# Nanobody swaps against a dinitrogenase cofactor biosynthesis domain protein

The target is a dinitrogenase iron-molybdenum cofactor biosynthesis domain-containing protein from Spirochaetota.

Target sequence: MIRAIATDDKLTVSKVFGRARYFAIFKGDDSEPTFLEGTYAAEHGAGTGAAALLAGQGVQEAIGPEFGPKAQEALIQVGIALTIAKAGTSFAELVQR

Starting nanobody, numbered sequentially along the chain: QVQLQESGGGLVQAGGSLRLSCAASGSTSSIYAMGWYRQAPGKEREFVAGISRSGLTIYADSVKGRFTISRDNDTVYLQMNSLKPEDTAVYYCAAKTVSGRTSITVTQYWGQGTQVTVSS

Predicted starting complex, target first:
Amino acid sequence: MIRAIATDDKLTVSKVFGRARYFAIFKGDDSEPTFLEGTYAAEHGAGTGAAALLAGQGVQEAIGPEFGPKAQEALIQVGIALTIAKAGTSFAELVQR
Amino acid sequence: QVQLQESGGGLVQAGGSLRLSCAASGSTSSIYAMGWYRQAPGKEREFVAGISRSGLTIYADSVKGRFTISRDNDTVYLQMNSLKPEDTAVYYCAAKTVSGRTSITVTQYWGQGTQVTVSS
């Protein structure tokens, strides 16, 4: 299972999904993520850009505080499940079994 | 239940074109989006292109500008132009349905695949 967590501080869930500074990518049971720069600076389509980026990484689940309608549509389209987690929630809490 | 049937694969020379089709049947009213994935031998299946019920399209960077996805009701098409040997793969049609309220689970249905072979 490859999961992506939207984050601005590399420690906790960001305030928004599509404009997050980074995505923390967790592969399987790995305790340490890799970080990708988010699409926060995109002039247009930050949500679709995020979905394409995560699809290219093989992400299966996206975790964020909420998803705008376009981001939600794009993530579903590329086969990525959406999980709501409160902004500020720590990564350790989210990746526990 | 959703069933998918692909067609249109084959052998083509580099620079050529192919058009793939995928017809969905069964519980098609539940389909949120359809698309195409591909898998070359020894590699992981990768997303190629998708189109949602609203018409939003998304392309993998490797095919952008060369491939075009379109939809007519419950049939999707992939027009593949300027084909390269690295496009050689089994192409799978996929349909996506959704469930959940707090979280959204995406269920994917797969076709059997159609071989595309691009010779140099």
């Amino acid at each position: 299972m490859i999961r992506a967590i939207a984050t601005d501080d590399k420690l906790t869930v960001s305030k928004v999904f599509g404009r997050a500074r980074y995505f923390a990518i967790f592969k399987g049971d790995d305790s340490e993520p890799t970080f990708l720069e988010g699409t926060y600076a995109a002039e247009h389509g930050a949500g679709t850009g995020a979905a394409a980026l995560l699809a290219g990484q093989g992400v299966q689940e996206a975790i964020g505080p909420e998803f705008g309608p376009k981001a939600q549509e794009a993530l579903i389209q590329v086969g990525i499940a959406l999980t709501i987690a409160k902004a500020g929630t720590s990564f350790a809490e989210l990746v526990q079994r | 239940q959703v069933q998918l049937q692909e067609s249109g694969g084959g052998l083509v020379q580099a620079g050529g074109s192919l058009r793939l089709s995928c017809a969905a049947s069964g519980s098609t009213s539940s389909i949120y989006a359809m698309g195409w994935y591909r898998q070359a031998p020894g590699k992981e299946r990768e997303f190629v292109a998708g189109i949602s019920r609203s018409g939003l399209t998304i392309y993998a960077d490797s095919v952008k500008g060369r491939f075009t996805i379109s939809r007519d009701n419950d049939t999707v098409y992939l027009q593949m132009n300027s084909l390269k040997p690295e496009d050689t793969a089994v192409y799978y049609c996929a349909a996506k349905t959704v469930s959940g309220r707090t979280s959204i689970t995406v269920t994917q249905y797969w076709g059997q695949g159609t071989q595309v072979t691009v010779s140099s």

The structures and the direction of every binding change described here are computed, and no measurement has confirmed them.

## Trial 1: positions 54, 56 and 58

Three CDR2 swaps are made to the starting design, which serves as the first template: serine 54 to tyrosine, leucine 56 to aspartate and isoleucine 58 to threonine. In the template, Ser54 hydrogen-bonds to the target's Glu73. Leu56 lies against target Thr48, Glu73 and Ala74, and its backbone hydrogen-bonds to Gln77. Ile58 covers Ala52, Ala74, Gln77 and Val78.

The variant is predicted to bind far more weakly, so the template stays. The model places none of the new side chains reliably. One plausible factor is charge, since Asp56 would bring a second acid close to Glu73.

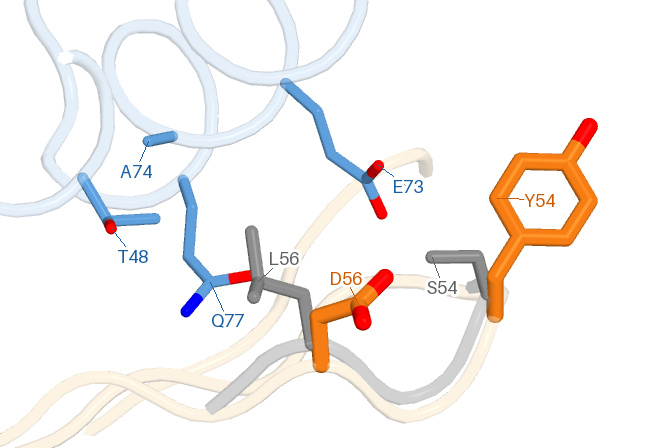
Leucine 56 to aspartate and serine 54 to tyrosine, laid onto the template's pose, near target Thr48, Glu73, Ala74 and Gln77; old side chains are gray, new ones orange and target residues blue. The close-ups each come from a single predicted structure, whose polar contacts are dashed; the text goes by what most predictions agree on, which may be fewer bonds.

## Trial 2: positions 51, 102 and 104

The swaps are isoleucine 51 to leucine in CDR2, with threonine 102 to phenylalanine and isoleucine 104 to leucine in CDR3. Ile51 makes only slight contact with target Gln77, and Thr102 only slight contact with Ile84. Ile104 does more: it sits against Gln72, Ile76 and Leu82, and pairs backbone to backbone with Leu82.

Predicted affinity falls steeply, and the template is kept. No dependable contacts can be read for the new residues. The large aromatic ring at 102 may be hard to fit, but the three swaps are not separated.

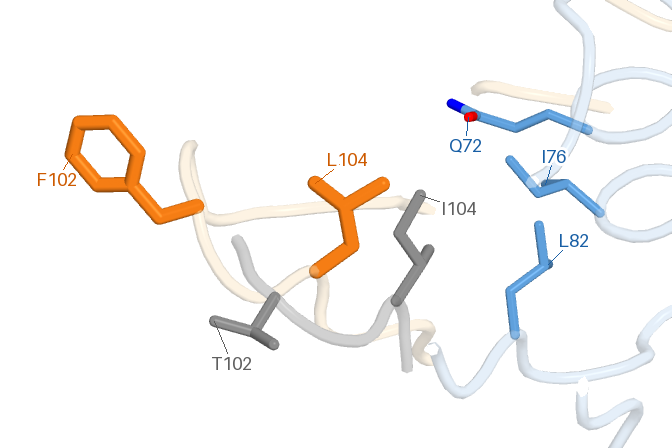
Isoleucine 104 to leucine and threonine 102 to phenylalanine, laid onto the template's pose, near target Gln72, Ile76 and Leu82.

## Trial 3: positions 33 and 51

Alanine 33 in CDR1 becomes proline, and isoleucine 51 again becomes leucine. Ala33 rests on target Gln77, the same residue that Ile51 grazes.

The pair ranks far lower than the template, which remains in place. The modelled interface is too uncertain to show where either side chain goes. Proline restricts the backbone, which could disturb CDR1, though the leucine may contribute too.

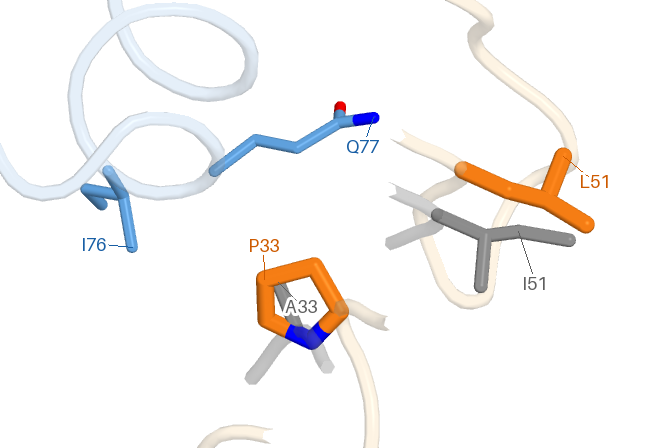
Alanine 33 to proline and isoleucine 51 to leucine, near target Ile76 and Gln77.

## Trial 4: positions 102 and 106

Two CDR3 swaps introduce aromatic residues: threonine 102 to tryptophan and valine 106 to tyrosine. Thr102 has slight contact with target Ile84, while Val106 fills a spot beside Ile76 and Gly79.

In silico, the variant badly underperforms the template and is not carried forward. Its contacts cannot be assigned with confidence. Both new side chains are much bulkier than the old ones, so crowding is a reasonable guess.

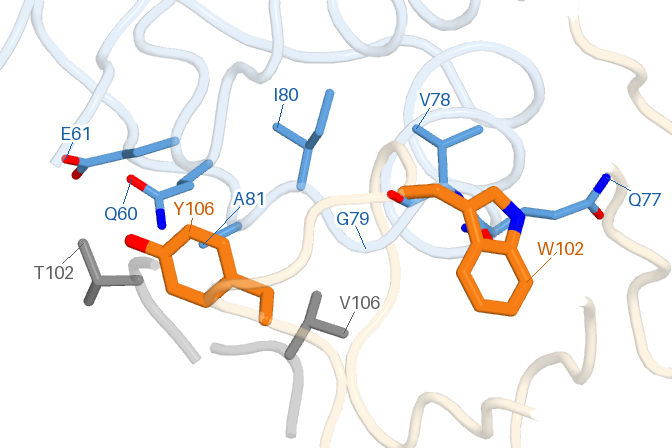
Valine 106 to tyrosine and threonine 102 to tryptophan, laid onto the template's pose, near target Gln77, Val78, Gly79 and Ile80.

## Trial 5: positions 52, 56 and 98

Here serine 52 becomes glycine, leucine 56 phenylalanine and valine 98 alanine. Ser52 hydrogen-bonds to target Glu73 and lies against it, while its backbone bonds to Gln77. Leu56 covers Thr48, Glu73 and Ala74, with a backbone hydrogen bond to Gln77. Val98, in CDR3, touches Ile76.

The triple swap is predicted to weaken binding severely, leaving the template unchanged. The new arrangement is unresolved in the model. Glycine has no side chain with which to bond to Glu73, which may account for part of the drop.

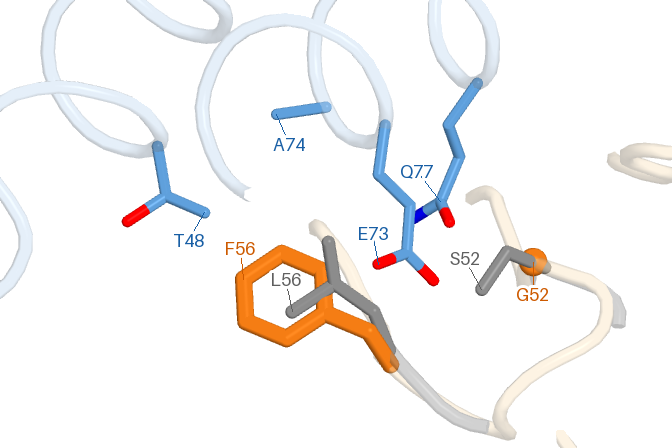
Leucine 56 to phenylalanine and serine 52 to glycine, laid onto the template's pose, near target Thr48, Glu73, Ala74 and Gln77.

## Trial 6: positions 33, 58 and 106

Three small or medium nonpolar residues change: alanine 33 to leucine, isoleucine 58 to leucine and valine 106 to isoleucine. Ala33 meets target Gln77; Ile58 spans Ala52, Ala74, Gln77 and Val78; Val106 meets Ile76 and Gly79.

Predicted affinity drops sharply, and the template holds. None of the three can be placed with confidence. Two of the swaps add bulk, at 33 and 106, and may overfill the contact, but the trial does not show which swap matters.

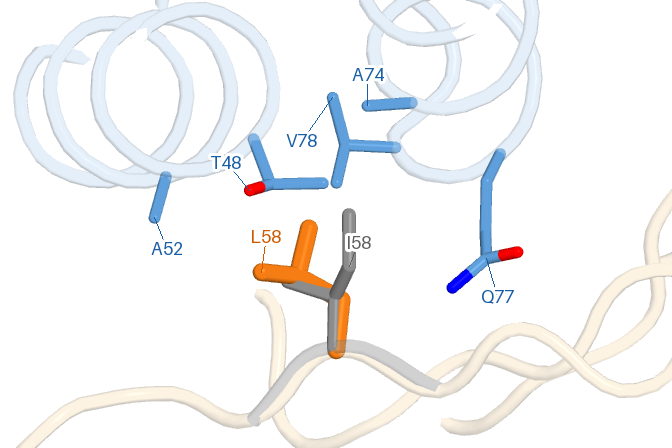
Isoleucine 58 to leucine, laid onto the template's pose, near target Ala52, Ala74, Gln77 and Val78.

## Trial 7: positions 58 and 105

Isoleucine 58 becomes glycine, and threonine 105 in CDR3 becomes aspartate. Ile58 provides a nonpolar contact with target Ala52, Ala74, Gln77 and Val78. Thr105 has no consistent target contact.

This variant ranks far below the template, which is retained. Its interface is not reliably modelled. Removing the whole side chain at 58 probably costs nonpolar contact, although the new charge at 105 is a possible contributor.

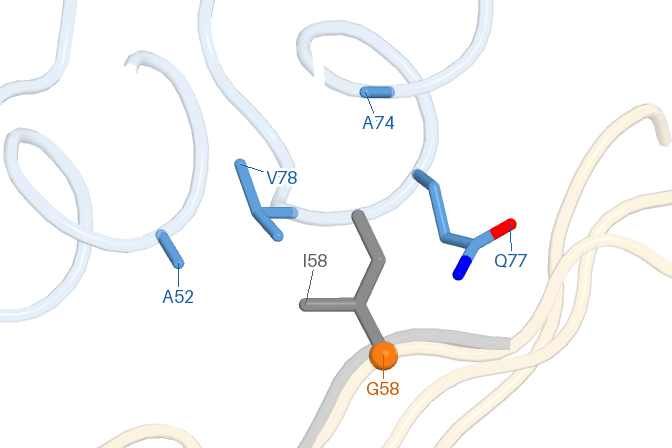
Isoleucine 58 to glycine, laid onto the template's pose, near target Ala52, Ala74, Gln77 and Val78.

## Trial 8: positions 51, 52 and 56

The CDR2 swaps are isoleucine 51 to valine, serine 52 to threonine and leucine 56 to phenylalanine. Ile51 brushes target Gln77. Ser52 bonds to Glu73 through its side chain and to Gln77 through its backbone, and Leu56 lies over Thr48, Glu73 and Ala74 while its own backbone bonds to Gln77.

Binding is predicted to be much weaker, so the template does not change. No contact in the variant is firm enough to interpret. Threonine keeps the hydroxyl of serine, so lost polarity at 52 is an unlikely explanation; added bulk is a possible one.

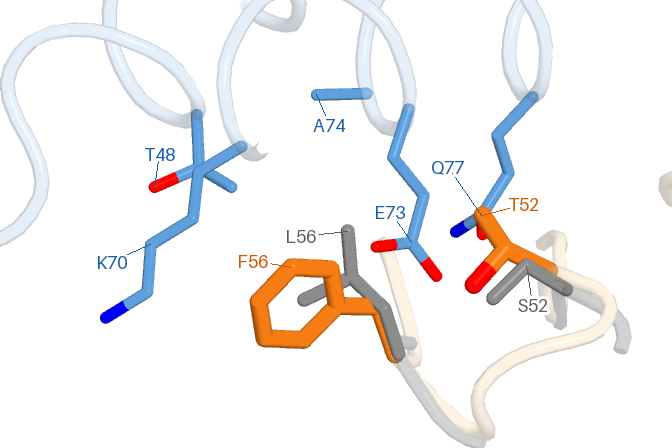
Leucine 56 to phenylalanine and serine 52 to threonine, laid onto the template's pose, near target Thr48, Lys70, Glu73 and Gln77.

## Trial 9: positions 54 and 58

Serine 54 becomes threonine and isoleucine 58 becomes leucine. Ser54 hydrogen-bonds to target Glu73, and Ile58 covers Ala52, Ala74, Gln77 and Val78.

The pair is predicted to bind more tightly and becomes the new template. Thr54 keeps the bond to Glu73, while Leu58 now touches only Ala74 and Gln77. Leu56 no longer reaches Thr48 or Ala74, and the Ser52 backbone bond to Gln77 disappears. The contact list shrinks, so it does not explain the gain; what it does show is that both swaps preserve the chemical character of their positions.

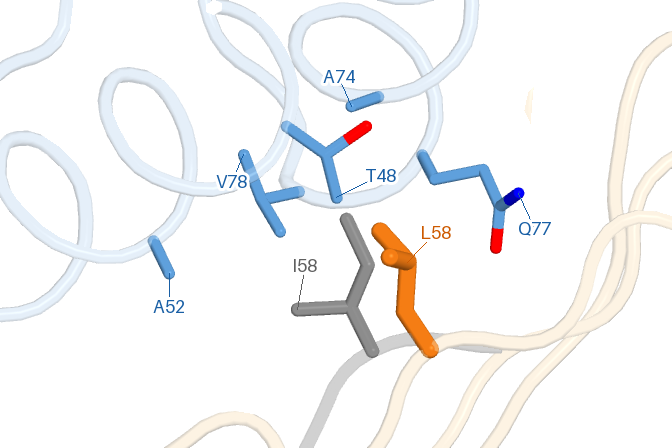
Isoleucine 58 to leucine, near target Ala52, Ala74, Gln77 and Val78.

## Trial 10: positions 54 and 56

Threonine 54 returns to serine, and leucine 56 also becomes serine. In the template, Thr54 hydrogen-bonds to target Glu73; Leu56 lies against Glu73 and bonds to Gln77 through its backbone.

Predicted affinity is essentially unchanged, and the template stays. Ser54 retains the Glu73 bond. Ser56 makes its own hydrogen bond to Glu73 and keeps the backbone bond to Gln77. A polar contact with the acid may compensate for the lost nonpolar one.

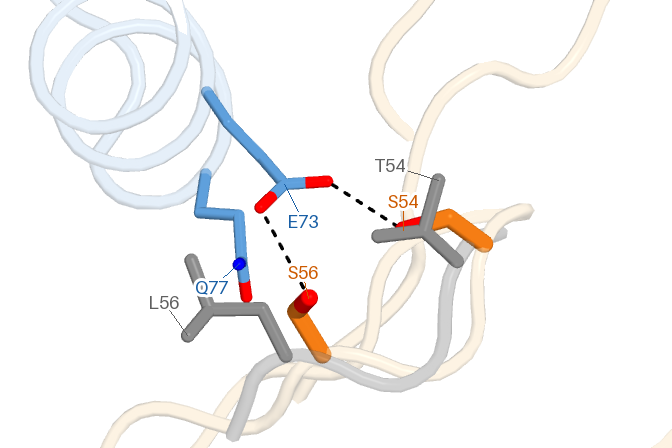
Leucine 56 to serine and threonine 54 to serine, near target Glu73 and Gln77.

## Trial 11: positions 96 and 102

In CDR3, lysine 96 becomes tyrosine and threonine 102 becomes isoleucine. The Lys96 side chain hydrogen-bonds to the backbone of target Gln77, and Thr102 lightly touches Ile84.

The variant is predicted to bind far more weakly and is set aside. Tyr96 rests on Gln77 and Gly79 but lacks the hydrogen bond, while Ile102 gains contact with Ile84. Losing the lysine's polar bond is a likely part of the cost, which the added nonpolar contact does not offset.

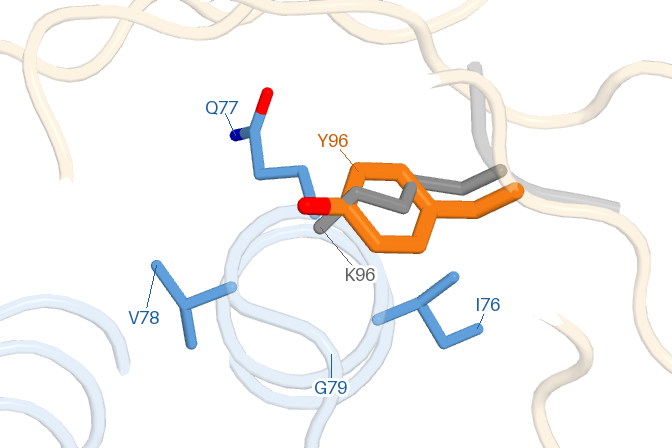
Lysine 96 to tyrosine, near target Ile76, Gln77, Val78 and Gly79.

## Trial 12: positions 33 and 58

Alanine 33 becomes serine, and leucine 58 becomes phenylalanine. Ala33 sits on target Gln77, and Leu58 on Ala74 and Gln77.

The double swap ranks far lower, so the template is kept. Neither new residue has a trustworthy placement. Phenylalanine's larger, rigid ring may not fit where leucine does, but a polar group at 33 could also matter.

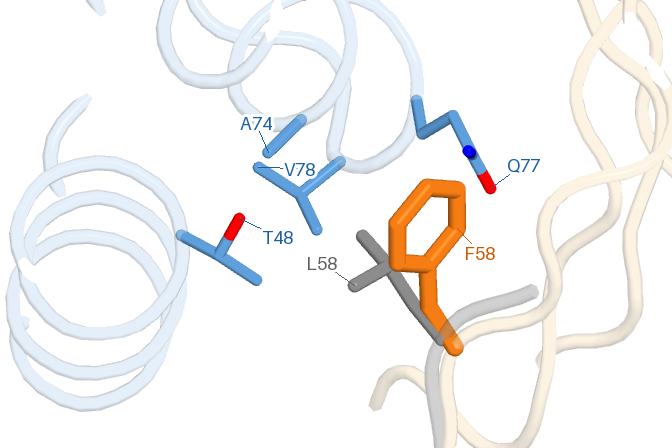
Leucine 58 to phenylalanine, laid onto the template's pose, near target Thr48, Ala74, Gln77 and Val78.

## Trial 13: positions 32 and 56

Tyrosine 32 in CDR1 becomes aspartate, and leucine 56 becomes histidine. Tyr32 lies against target Glu73 and Ile76; Leu56 touches Glu73 and bonds to Gln77 through its backbone.

Binding is predicted to weaken, and the template remains. His56 adds a hydrogen bond to Glu73 and keeps the backbone bond, but Asp32 only skims Ile76. Elsewhere, Ile104 loses its contact with Ile76 and Ile51 a backbone bond to Gln77. Placing an acid near Glu73 is probably unfavorable.

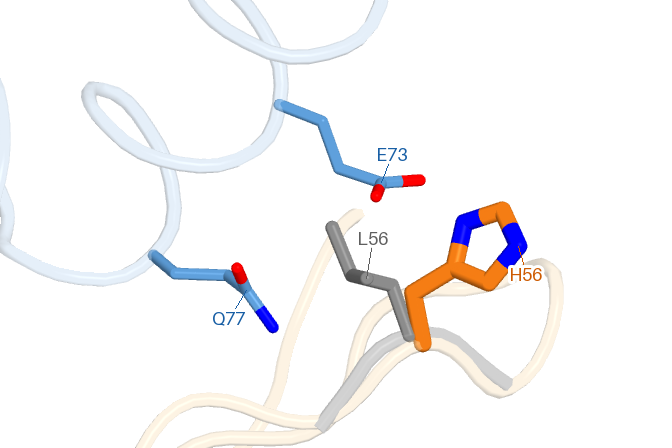
Leucine 56 to histidine, near target Glu73 and Gln77.

## Trial 14: positions 58 and 108

Leucine 58 again becomes phenylalanine, this time alongside glutamine 108 to leucine in CDR3. Leu58 contacts target Ala74 and Gln77, and Gln108 has slight contact with Gly79.

Predicted affinity falls heavily, and the template does not move. The new contacts are unresolved. Phenylalanine 58 has now fared badly with two different partners, which strengthens the suspicion that its size is a problem, without isolating it.

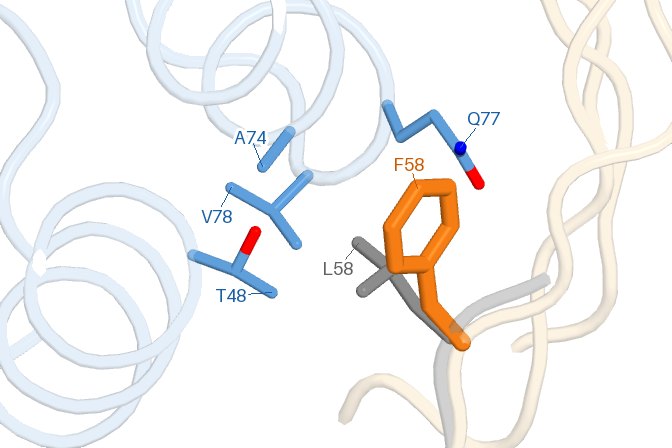
Leucine 58 to phenylalanine, laid onto the template's pose, near target Thr48, Ala74, Gln77 and Val78.

## Trial 15: positions 32, 102 and 103

The swaps are tyrosine 32 to arginine, threonine 102 to asparagine and serine 103 to proline. Tyr32 lies against target Glu73 and Ile76. Thr102 barely meets Ile84, whereas the Ser103 side chain hydrogen-bonds to the backbone of Ile84.

This variant outperforms the template in silico and replaces it. Arg32 stays on Ile76, Asn102 hydrogen-bonds to the backbone of Ile84 and rests on that residue, and Pro103 covers Thr83. Lys96 also gains contact with Gln77, while Ile104 loses Ile76. Asn102 appears to take over the polar role of Ser103, though the gain belongs to the three swaps together.

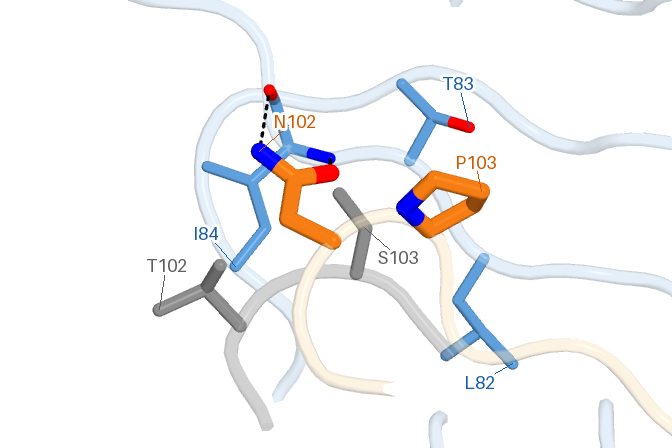
Serine 103 to proline and threonine 102 to asparagine, near target Leu82, Thr83 and Ile84.

## Trial 16: positions 51, 57 and 96

Isoleucine 51 becomes threonine, threonine 57 glutamine and lysine 96 isoleucine. Ile51 bonds to target Gln77 through its backbone, and Thr57 barely meets the same residue. Lys96 lies against Ile76 and Gln77, and its side chain hydrogen-bonds to the Gln77 backbone.

The variant is predicted to bind more weakly than the template, which is retained. Ile96 touches only Ile76, and Thr51 and Gln57 merely graze Gln77. Arg32 forms a salt bridge with Glu73, but Thr54 loses its contacts there. Nonpolar isoleucine cannot replace lysine's hydrogen bond, a probable part of the loss.

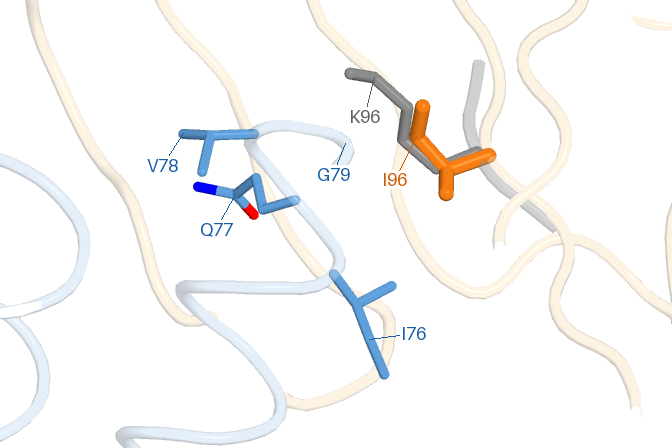
Lysine 96 to isoleucine, near target Ile76, Gln77, Val78 and Gly79.

## Trial 17: positions 50 and 52

Glycine 50 becomes leucine and serine 52 becomes phenylalanine, both in CDR2. Gly50 passes close to target Gln77; Ser52 hydrogen-bonds to Glu73 and rests on Gln77.

The pair is predicted to bind far more weakly, and the template stands. The modelled contacts are not dependable. Phenylalanine cannot make serine's side-chain hydrogen bond, and both swaps add considerable bulk, so either effect could contribute.

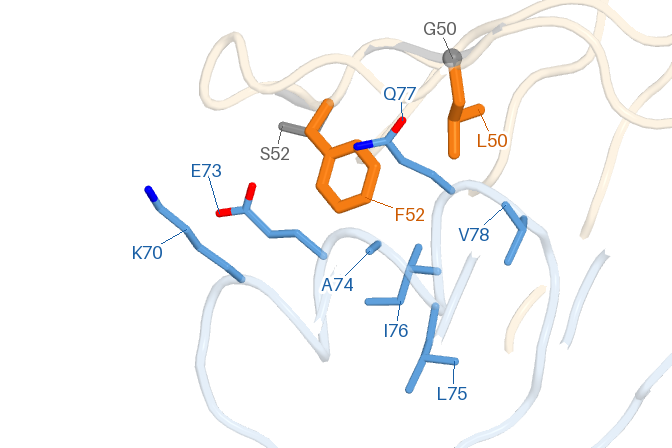
Serine 52 to phenylalanine and glycine 50 to leucine, laid onto the template's pose, near target Glu73, Ile76, Gln77 and Val78.

## The final design

The best design is the template from trial 15. It carries Arg32, Thr54, Leu58, Asn102 and Pro103, and is predicted to bind far more tightly than the starting nanobody.

Final nanobody sequence: QVQLQESGGGLVQAGGSLRLSCAASGSTSSIRAMGWYRQAPGKEREFVAGISRTGLTLYADSVKGRFTISRDNDTVYLQMNSLKPEDTAVYYCAAKTVSGRNPITVTQYWGQGTQVTVSS

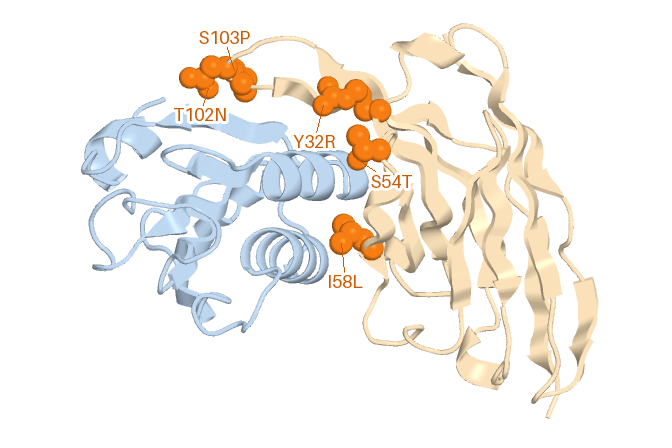
The whole final complex, with the target pale blue, the binder pale orange and the side chains that differ from the start shown as orange spheres.

## What this target wants from a binder

The predictions favor a binder that reads the target helix around Glu73, Ile76 and Gln77, then extends along the strand at Leu82 to Ile84. Facing Glu73, small hydroxyl side chains suit positions 52 and 54. Position 56 is more tolerant: leucine and serine rank alike in the one close comparison, while trials with aspartate or phenylalanine there do poorly. Acids near Glu73 are best avoided, although every such trial carried other swaps.

At position 58, a medium nonpolar side chain is favored. Leucine works with Thr54, whereas trials with glycine, threonine or phenylalanine rank far lower. Lysine 96 is worth keeping for its bond to the Gln77 backbone, since both replacements coincide with weaker predicted binding. Alanine 33 and valine 106 are also safest left alone, because every trial that changes them falls sharply, though never in isolation.

Along the strand, asparagine 102 with proline 103 is the favored pairing, while phenylalanine, tryptophan and isoleucine at 102 all appear in losing combinations. Overall, the predictions favor modest side chains with matched polarity over added bulk, and a longer contact list does not by itself signal a better binder.